# Mutating a minibinder against Toxin

Target, Toxin: MSDEPQWRWEYDPDAAHVIGGLPDHVTAEVERLAGELVALAEASVDITDIGEGPKRGASGGVRRLPLLTEGWFYALPLPRLRLVAIVRVIPPFAHL

Starting minibinder: NRARDMKLPKATLLYMVDRMADDLLAAGDELSEDEAEDYVFMHFEAYEISPGNFPHVLKYLPRFVPPEELGQFIGLAERGFARLEAERAQ

In silico complex, binder last:
């Protein structure tokens, strides 16, 4: 019963690419929200349609989620790998 | 600065193309041409596909798209990238 991998998140391709140069409070919030996405997935909530996505008609794909005030981050849920890839962060300009 | 011009890793691009192609093939004609283009555009926007990366996206499409669909997918990729470039110019 516990031979399935646990859900996890990671930066893709890596942290330096995705969050390099961002203020600590922005990256802390991204990591908290990524952890919440993982927790939802572990609870069997379907995170593949959370937030904003491509136009209706296709399931899955990249999701755009709010970050602080007027910021965003992009996540790609990968259910077969039990992975949430965080691929881009757009910080709010007021927090730069 | 070489970091600003570096290609995304091959594995990252392959995963993006694989996922995007798989979703579009599964949707088939349930998506209009505009909806499919928007789907492609959103992936390219998320990954910040650059002019340096885009030729590799095209190079990888045949690995995941049947030959009879390839022309359509190349067209979608070209239009999605053109849209991204147009928004960057604003």
């Amino acid at each position: 019963m516990s031979d399935e991998p646990q859900w996890r998140w990671e930066y893709d391709p890596d942290a330096a690419h995705v969050i390099g140069g961002l203020p600590d409070h922005v990256t802390a919030e991204v990591e908290r929200l990524a952890g919440e996405l993982v927790a939802l997935a572990e609870a069997s909530v379907d995170i593949t349609d959370i937030g904003e996505g491509p136009k209706r008609g296709a399931s899955g794909g990249v999701r755009r989620l709010p970050l602080l005030t007027e910021g965003w981050f992009y996540a790609l849920p990968l259910p077969r790998l039990r992975l949430v890839a965080i691929v881009r962060v757009i910080p709010p300009f007021a927090h730069l | 600065n070489r970091a600003r011009d570096m290609k995304l890793p091959k594995a990252t691009l392959l995963y993006m193309v694989d996922r995007m192609a798989d979703d579009l093939l599964a949707a088939g004609d349930e998506l209009s041409e505009d909806e499919a283009e928007d789907y492609v555009f959103m992936h390219f926007e998320a990954y910040e596909i650059s002019p340096g990366n885009f030729p590799h996206v095209l190079k990888y499409l045949p690995r995941f798209v049947p030959p009879e669909e390839l022309g359509q997918f190349i067209g979608l990729a070209e239009r999605g990238f053109a849209r991204l470039e147009a928004e960057r110019a604003q």

All structures and outcomes described here are computed predictions, not laboratory measurements.

Candidate 1. The starting binder, our first template, receives Asp23→Gln in helix 1 and Glu30→Arg in a loop. It has no reliable placement on the target, so its residues have no assignable contacts. Predicted affinity falls. The candidate cannot be placed reliably either, leaving the cause unknown.

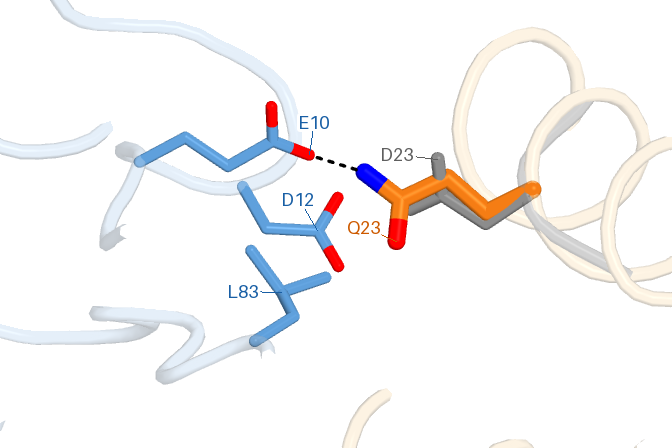
Asp23→Gln near target Glu10, Asp12 and Leu83, with the template overlaid on the candidate, the old side chain gray, the new one orange and target residues blue. Only one of the repeated predictions is pictured each time, with dashes for its possible hydrogen bonds; a bond that most other predictions lack is treated as absent in the text.

Candidate 2. Leu8→Val shortens a loop side chain, and Glu45→Arg reverses a charge in helix 2. The pair is predicted to destabilize the complex, whose geometry stays uncertain.

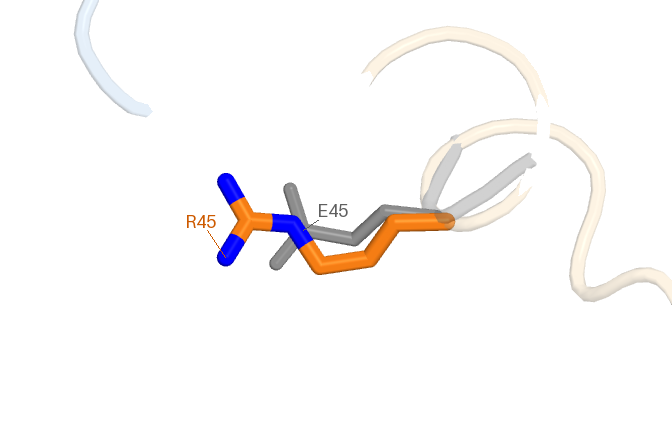
Glu45→Arg, with the template overlaid and no target residue close enough to draw.

Candidate 3. In helix 2, Met42→Gly removes a side chain and His43→Phe makes a ring nonpolar. This is a poorer predicted binder, again without a dependable pose. Glycine may weaken the helix.

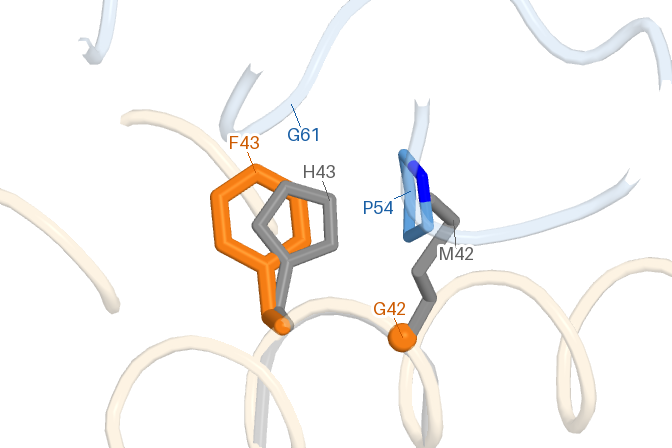
Met42→Gly and His43→Phe near target Pro54 and Gly61, with the template overlaid.

Candidate 4. Tyr39→Met and Met42→His remove one ring from helix 2 and add another. Predicted affinity falls, with no trustworthy contacts to explain why.

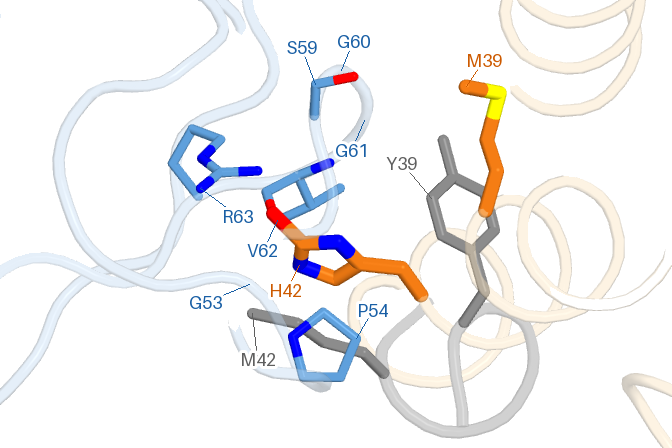
Met42→His and Tyr39→Met beside target Gly53, Pro54 and Ser59 through Arg63.

Candidate 5. Glu35→Lys and Glu45→Arg turn two acidic positions in helix 2 basic. The result is a poorer predicted binder of uncertain placement. Added positive charge may be unwelcome here.

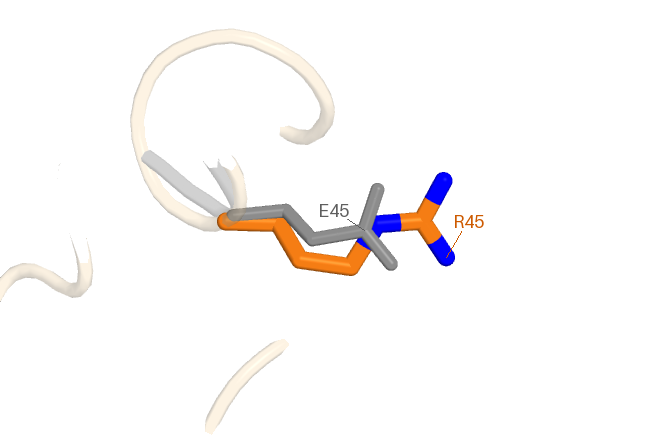
Glu45→Arg in an overlay of template and candidate, with no target residue nearby.

Candidate 6. Leu8→Arg charges a loop position, while His43→Val puts a branched side chain in helix 2. Together they are predicted to destabilize the complex, and the pose remains unresolved.

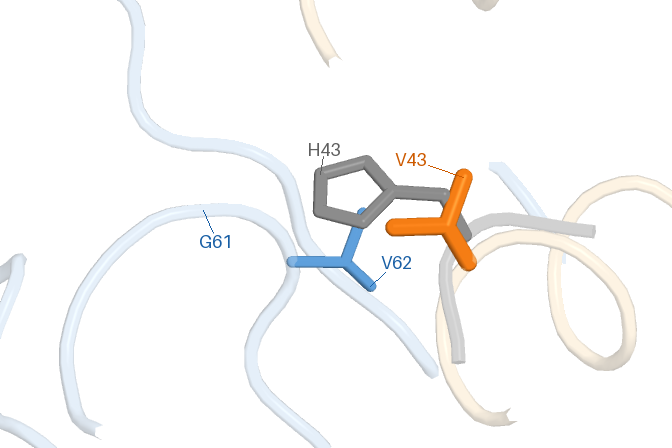
His43→Val beside target Gly61 and Val62.

Candidate 7. Two conservative loop mutations, Leu8→Met and Glu30→Asp, accompany Asp38→Ser in helix 2. Predicted affinity falls, for reasons the uncertain structure cannot reveal.

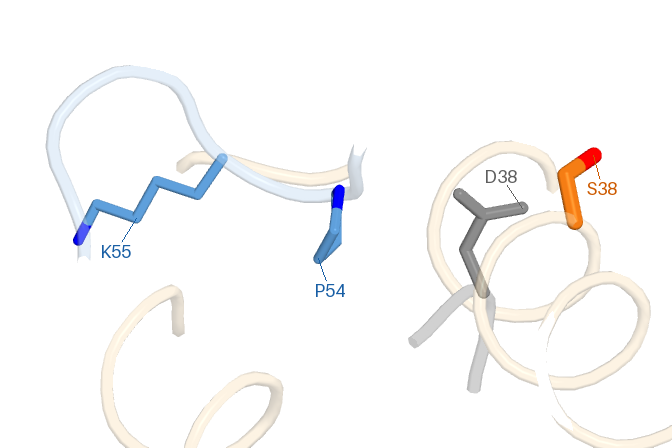
Asp38→Ser near target Pro54 and Lys55.

Candidate 8. Helix 2 loses a ring through Tyr39→Val and gains an acid through Ala46→Glu. The candidate is a poorer predicted binder and has no settled position.

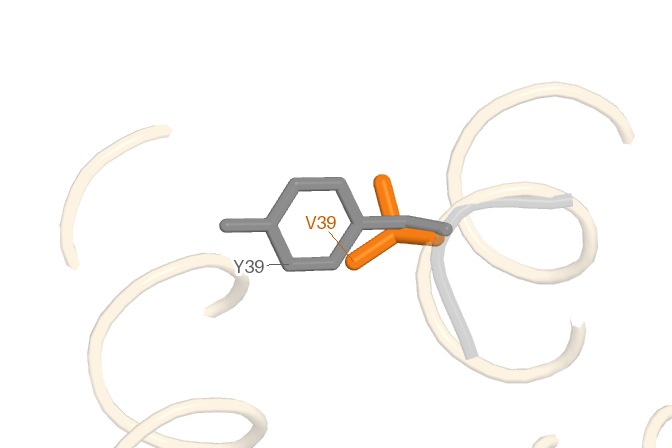
Tyr39→Val, with the template overlaid and no target residue within drawing range.

Candidate 9. Tyr15→Phe removes a hydroxyl from helix 1, alongside the loop mutations Leu31→Thr and Glu48→Trp. The set is predicted to destabilize the complex, and contacts still cannot be assigned.

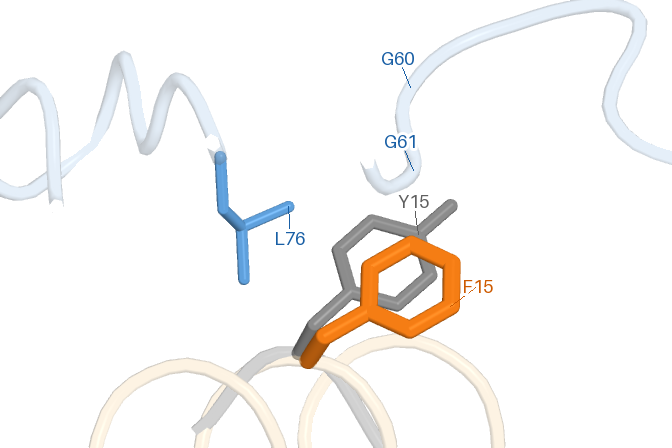
Tyr15→Phe near target Gly60, Gly61 and Leu76, with the template overlaid.

Candidate 10. Ala3→Tyr enlarges a loop residue, alongside Thr12→Ser and Asp23→Gln in helix 1. Predicted affinity rises sharply, and this becomes the template. A defined pose emerges: binder Ser12 hydrogen-bonds to target Asp12, Gln23 rests against target Ser59 and Gly60, and Tyr3 makes no lasting contact. A small hydroxyl plausibly suits the target's carboxylate, while a neutral amide may lie against its glycine-rich loop more easily than an acid. No single mutation can take the credit, and Asp23→Gln brings no net gain when paired with Glu30→Arg in candidate 1.

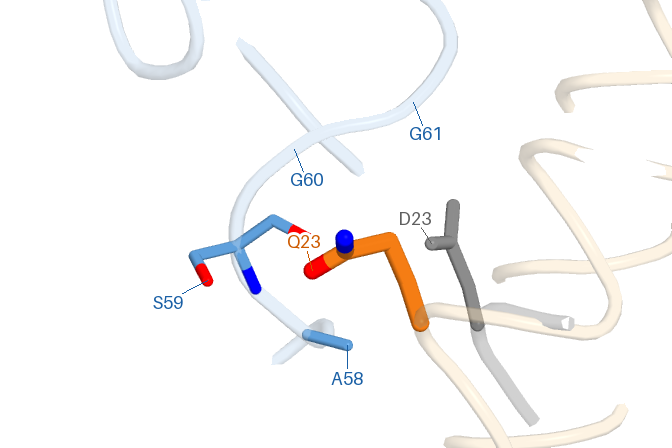
Asp23→Gln beside target Ala58, Ser59, Gly60 and Gly61.

Candidate 11. Ala11→Arg and Arg19→Ala move a positive charge along helix 1. Ala11 has no steady partner, while Arg19 lies against target Leu76 and Leu78. The pair is predicted to stabilize the complex and is carried into the template. Arg11 forms a salt bridge with target Asp12 and a hydrogen bond to the backbone of target Pro13, and Ala19 still touches target Leu76. The charge is probably better placed beside an acid than among leucines, though the mutations are not tested separately. Elsewhere, binder Leu31 and Glu35 engage target Lys55, the latter through a salt bridge, while binder Tyr39 and Ala46 lose their respective contacts with target Gly61 and Val62.

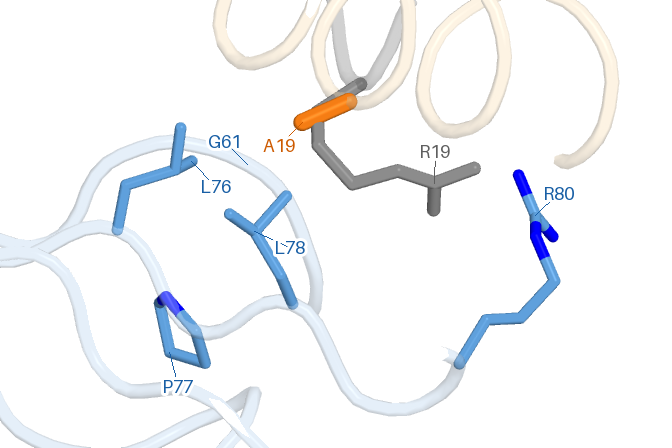
Arg19→Ala near target Gly61, Leu76, Pro77, Leu78 and Arg80.

Candidate 12. Arg11→Asn and Asp22→Gln in helix 1 join Met42→Leu in helix 2. Arg11 holds target Asp12 and Pro13, Asp22 grazes target Arg80, and Met42 nestles among target Gly53, Pro54, Val62, Arg64 and Tyr74. Predicted affinity falls steeply. Gln22 behaves much as before, but Asn11 loses contact, Leu42 reaches only target Gly53 and Tyr74, and binder Glu35 releases target Lys55. Asparagine probably lacks the necessary reach and charge, and branched leucine may fill the site less well than flexible methionine.

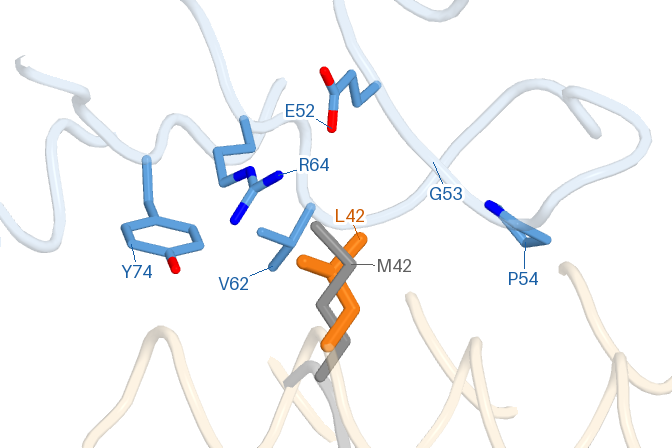
Met42→Leu among target Glu52, Gly53, Pro54, Val62, Arg64 and Tyr74.

Candidate 13. Helix 1 receives Ser12→Lys, Tyr15→Phe and Ala19→Asp. Ser12 bonds to target Asp12, Tyr15 lies against target Asp12, Leu78, Leu81 and Leu83, and Ala19 touches target Leu76. This is a far poorer predicted binder, and the defined pose is lost. Lysine may be too bulky despite its complementary charge, and aspartate would bring a charge to a nonpolar surface.

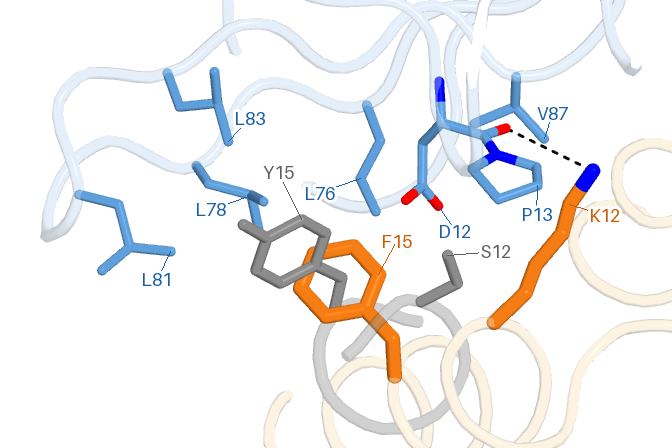
Tyr15→Phe and Ser12→Lys near target Asp12, Pro13, Leu76, Leu78, Leu81, Leu83 and Val87.

Candidate 14. The loop mutations Pro9→Ala and Glu48→Arg accompany Ser12→Glu in helix 1. Pro9 touches target Pro13, Ser12 bonds to target Asp12, and Glu48 forms a salt bridge with target Arg88. The set is predicted to destabilize the complex severely, and no reliable pose survives. Repulsion is a likely contributor, since Glu12 and Arg48 on the binder would both face like charges.

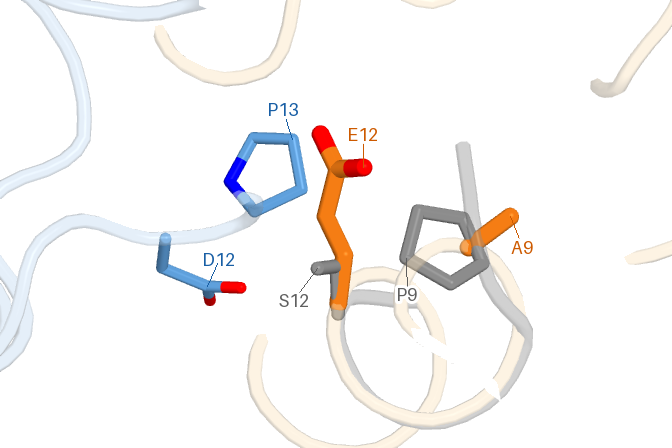
Ser12→Glu and Pro9→Ala beside target Asp12 and Pro13.

Candidate 15. Tyr15→Phe alters the helix 1 ring lying against target Asp12 and the leucine patch, and Ala46→Gln enlarges a helix 2 residue touching target Tyr74. Predicted affinity falls sharply, and the placement becomes uncertain. Glutamine may crowd the target's ring, or the lost hydroxyl may matter. Every candidate with Tyr15→Phe fares worse, but none carries it alone.

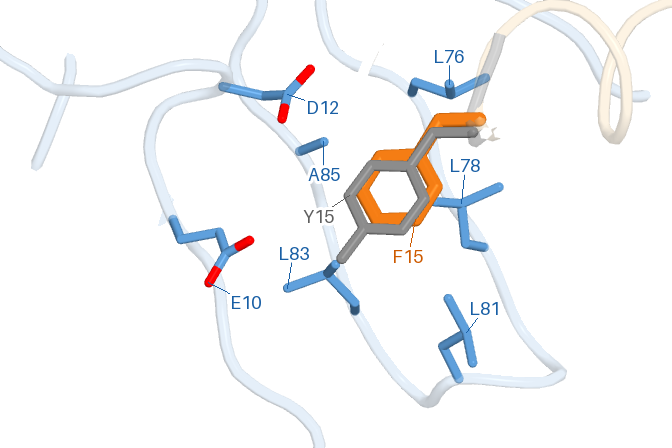
Tyr15→Phe among target Glu10, Asp12, Leu76, Leu78, Leu81, Leu83 and Ala85.

Candidate 16. Arg2→Tyr and Glu30→Asp in loops join Gln23→Leu in helix 1. Arg2 has no steady partner, Glu30 brushes target Lys55, and Gln23 rests on target Gly60. Predicted affinity is essentially unchanged, so the template stays. The replacements reproduce this contact pattern, and binder Ala46 additionally touches target Val62. Position 23 apparently does not require an amide.

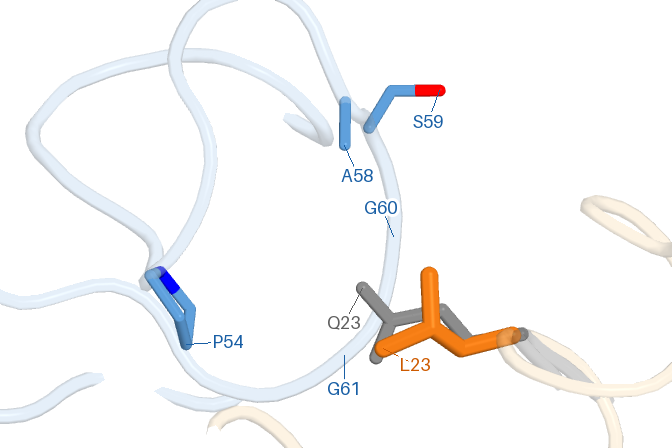
Gln23→Leu near target Pro54 and Ala58 through Gly61.

Candidate 17. The mutations are Pro9→Trp in a loop, Gln23→Tyr in helix 1 and Tyr47→Leu in helix 2. Pro9 touches target Pro13 and Gln23 target Gly60, while Tyr47 hydrogen-bonds to target Asp12 and covers target Leu76 and Val87. A much poorer predicted binder results. Tyr23 meets target Ala58 and Ser59, bonding to the latter's backbone, but Trp9 finds no stable partner and Leu47 keeps only target Val87. Binder Tyr39 gains a bond to the backbone of target Gly61, whereas binder Glu35 and Glu45 lose their polar links to target Lys55 and Tyr74. The losses seem to outweigh the gains, perhaps because leucine cannot supply tyrosine's combination of ring and hydroxyl.

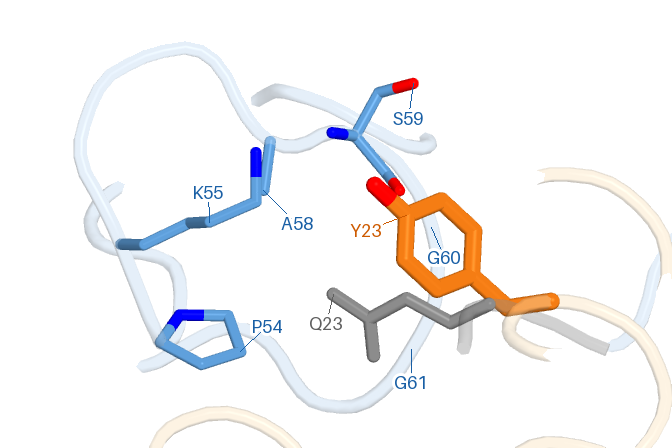
Gln23→Tyr near target Pro54, Lys55 and Ala58 through Gly61.

Candidate 18. Arg11→Met and Ser12→Asp replace helix 1 partners of target Asp12, and Glu48→Gln neutralizes the loop partner of target Arg88. They are predicted to destabilize the complex greatly. Met11 touches target Pro13 and Gln48 target Arg88, both without salt bridges, while the new aspartate only skims target Asp12. The binder shifts, gaining contacts with target Arg56, Gly57 and Gly61 but losing others at target Pro13 and Gly60. Lost charge pairing and repulsion between acids probably both contribute.

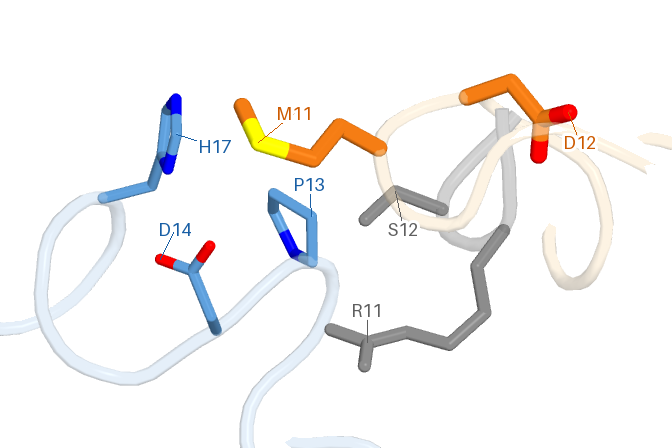
Arg11→Met and Ser12→Asp near target Pro13, Asp14 and His17, with the template overlaid.

Candidate 19. Met6→Thr and Glu30→Tyr alter loop residues that touch target His17 and graze target Lys55, respectively. Predicted affinity holds about level, and the template is retained. Thr6 still meets target His17, while Tyr30 has no steady partner. Binder Arg11 gains a salt bridge to target Glu10, and contacts with target Gly61 and Val62 return, but binder Leu31 leaves target Lys55. Both mutated positions appear peripheral.

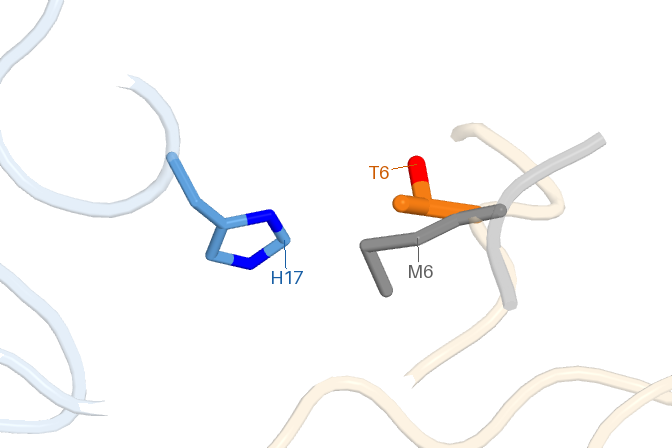
Met6→Thr beside target His17.

The best predicted binder overall is candidate 11, which carries Ala3→Tyr, Ala11→Arg, Thr12→Ser, Arg19→Ala and Asp23→Gln. Its predicted affinity is far above that of the starting design, and its interface is modelled with confidence.

Final sequence: NRYRDMKLPKRSLLYMVDAMADQLLAAGDELSEDEAEDYVFMHFEAYEISPGNFPHVLKYLPRFVPPEELGQFIGLAERGFARLEAERAQ

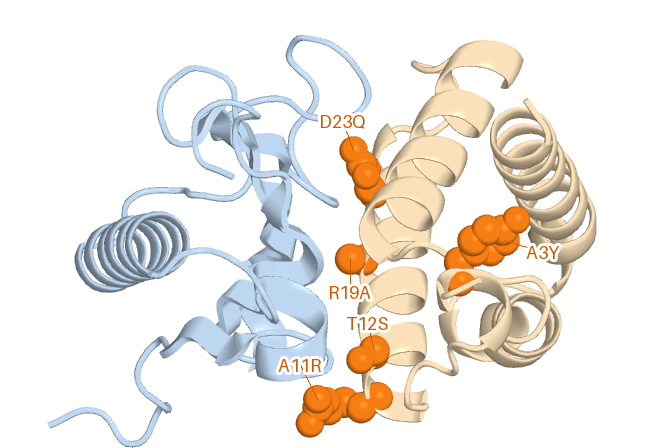
The final complex, with the target pale blue, the binder pale orange and side chains that differ from the start as orange spheres.

The predictions favor a binder that surrounds target Asp12 with a long cationic side chain at position 11, a small hydroxyl at 12 and tyrosines at 15 and 47, whose rings also cover the target's nonpolar patch. Alanine at 19 suits nearby target Leu76. In helix 2, they favor flexible methionine at 42 and a small residue at 46 against target Tyr74, with histidine at 43 bonding to the backbone of target Val62. Glutamates at binder positions 35, 45 and 48 complement target Lys55, Tyr74 and Arg88, respectively. Binder positions 2, 6 and 30 appear more tolerant, and 23 accepts glutamine or leucine.

The predictions disfavor a charge at binder position 12, an acid at 19, larger residues at 46, replacement of Met42 or either interface tyrosine, and loss of the charges at 11, 35, 45 and 48. Because every candidate combines mutations, each of these preferences remains an inference.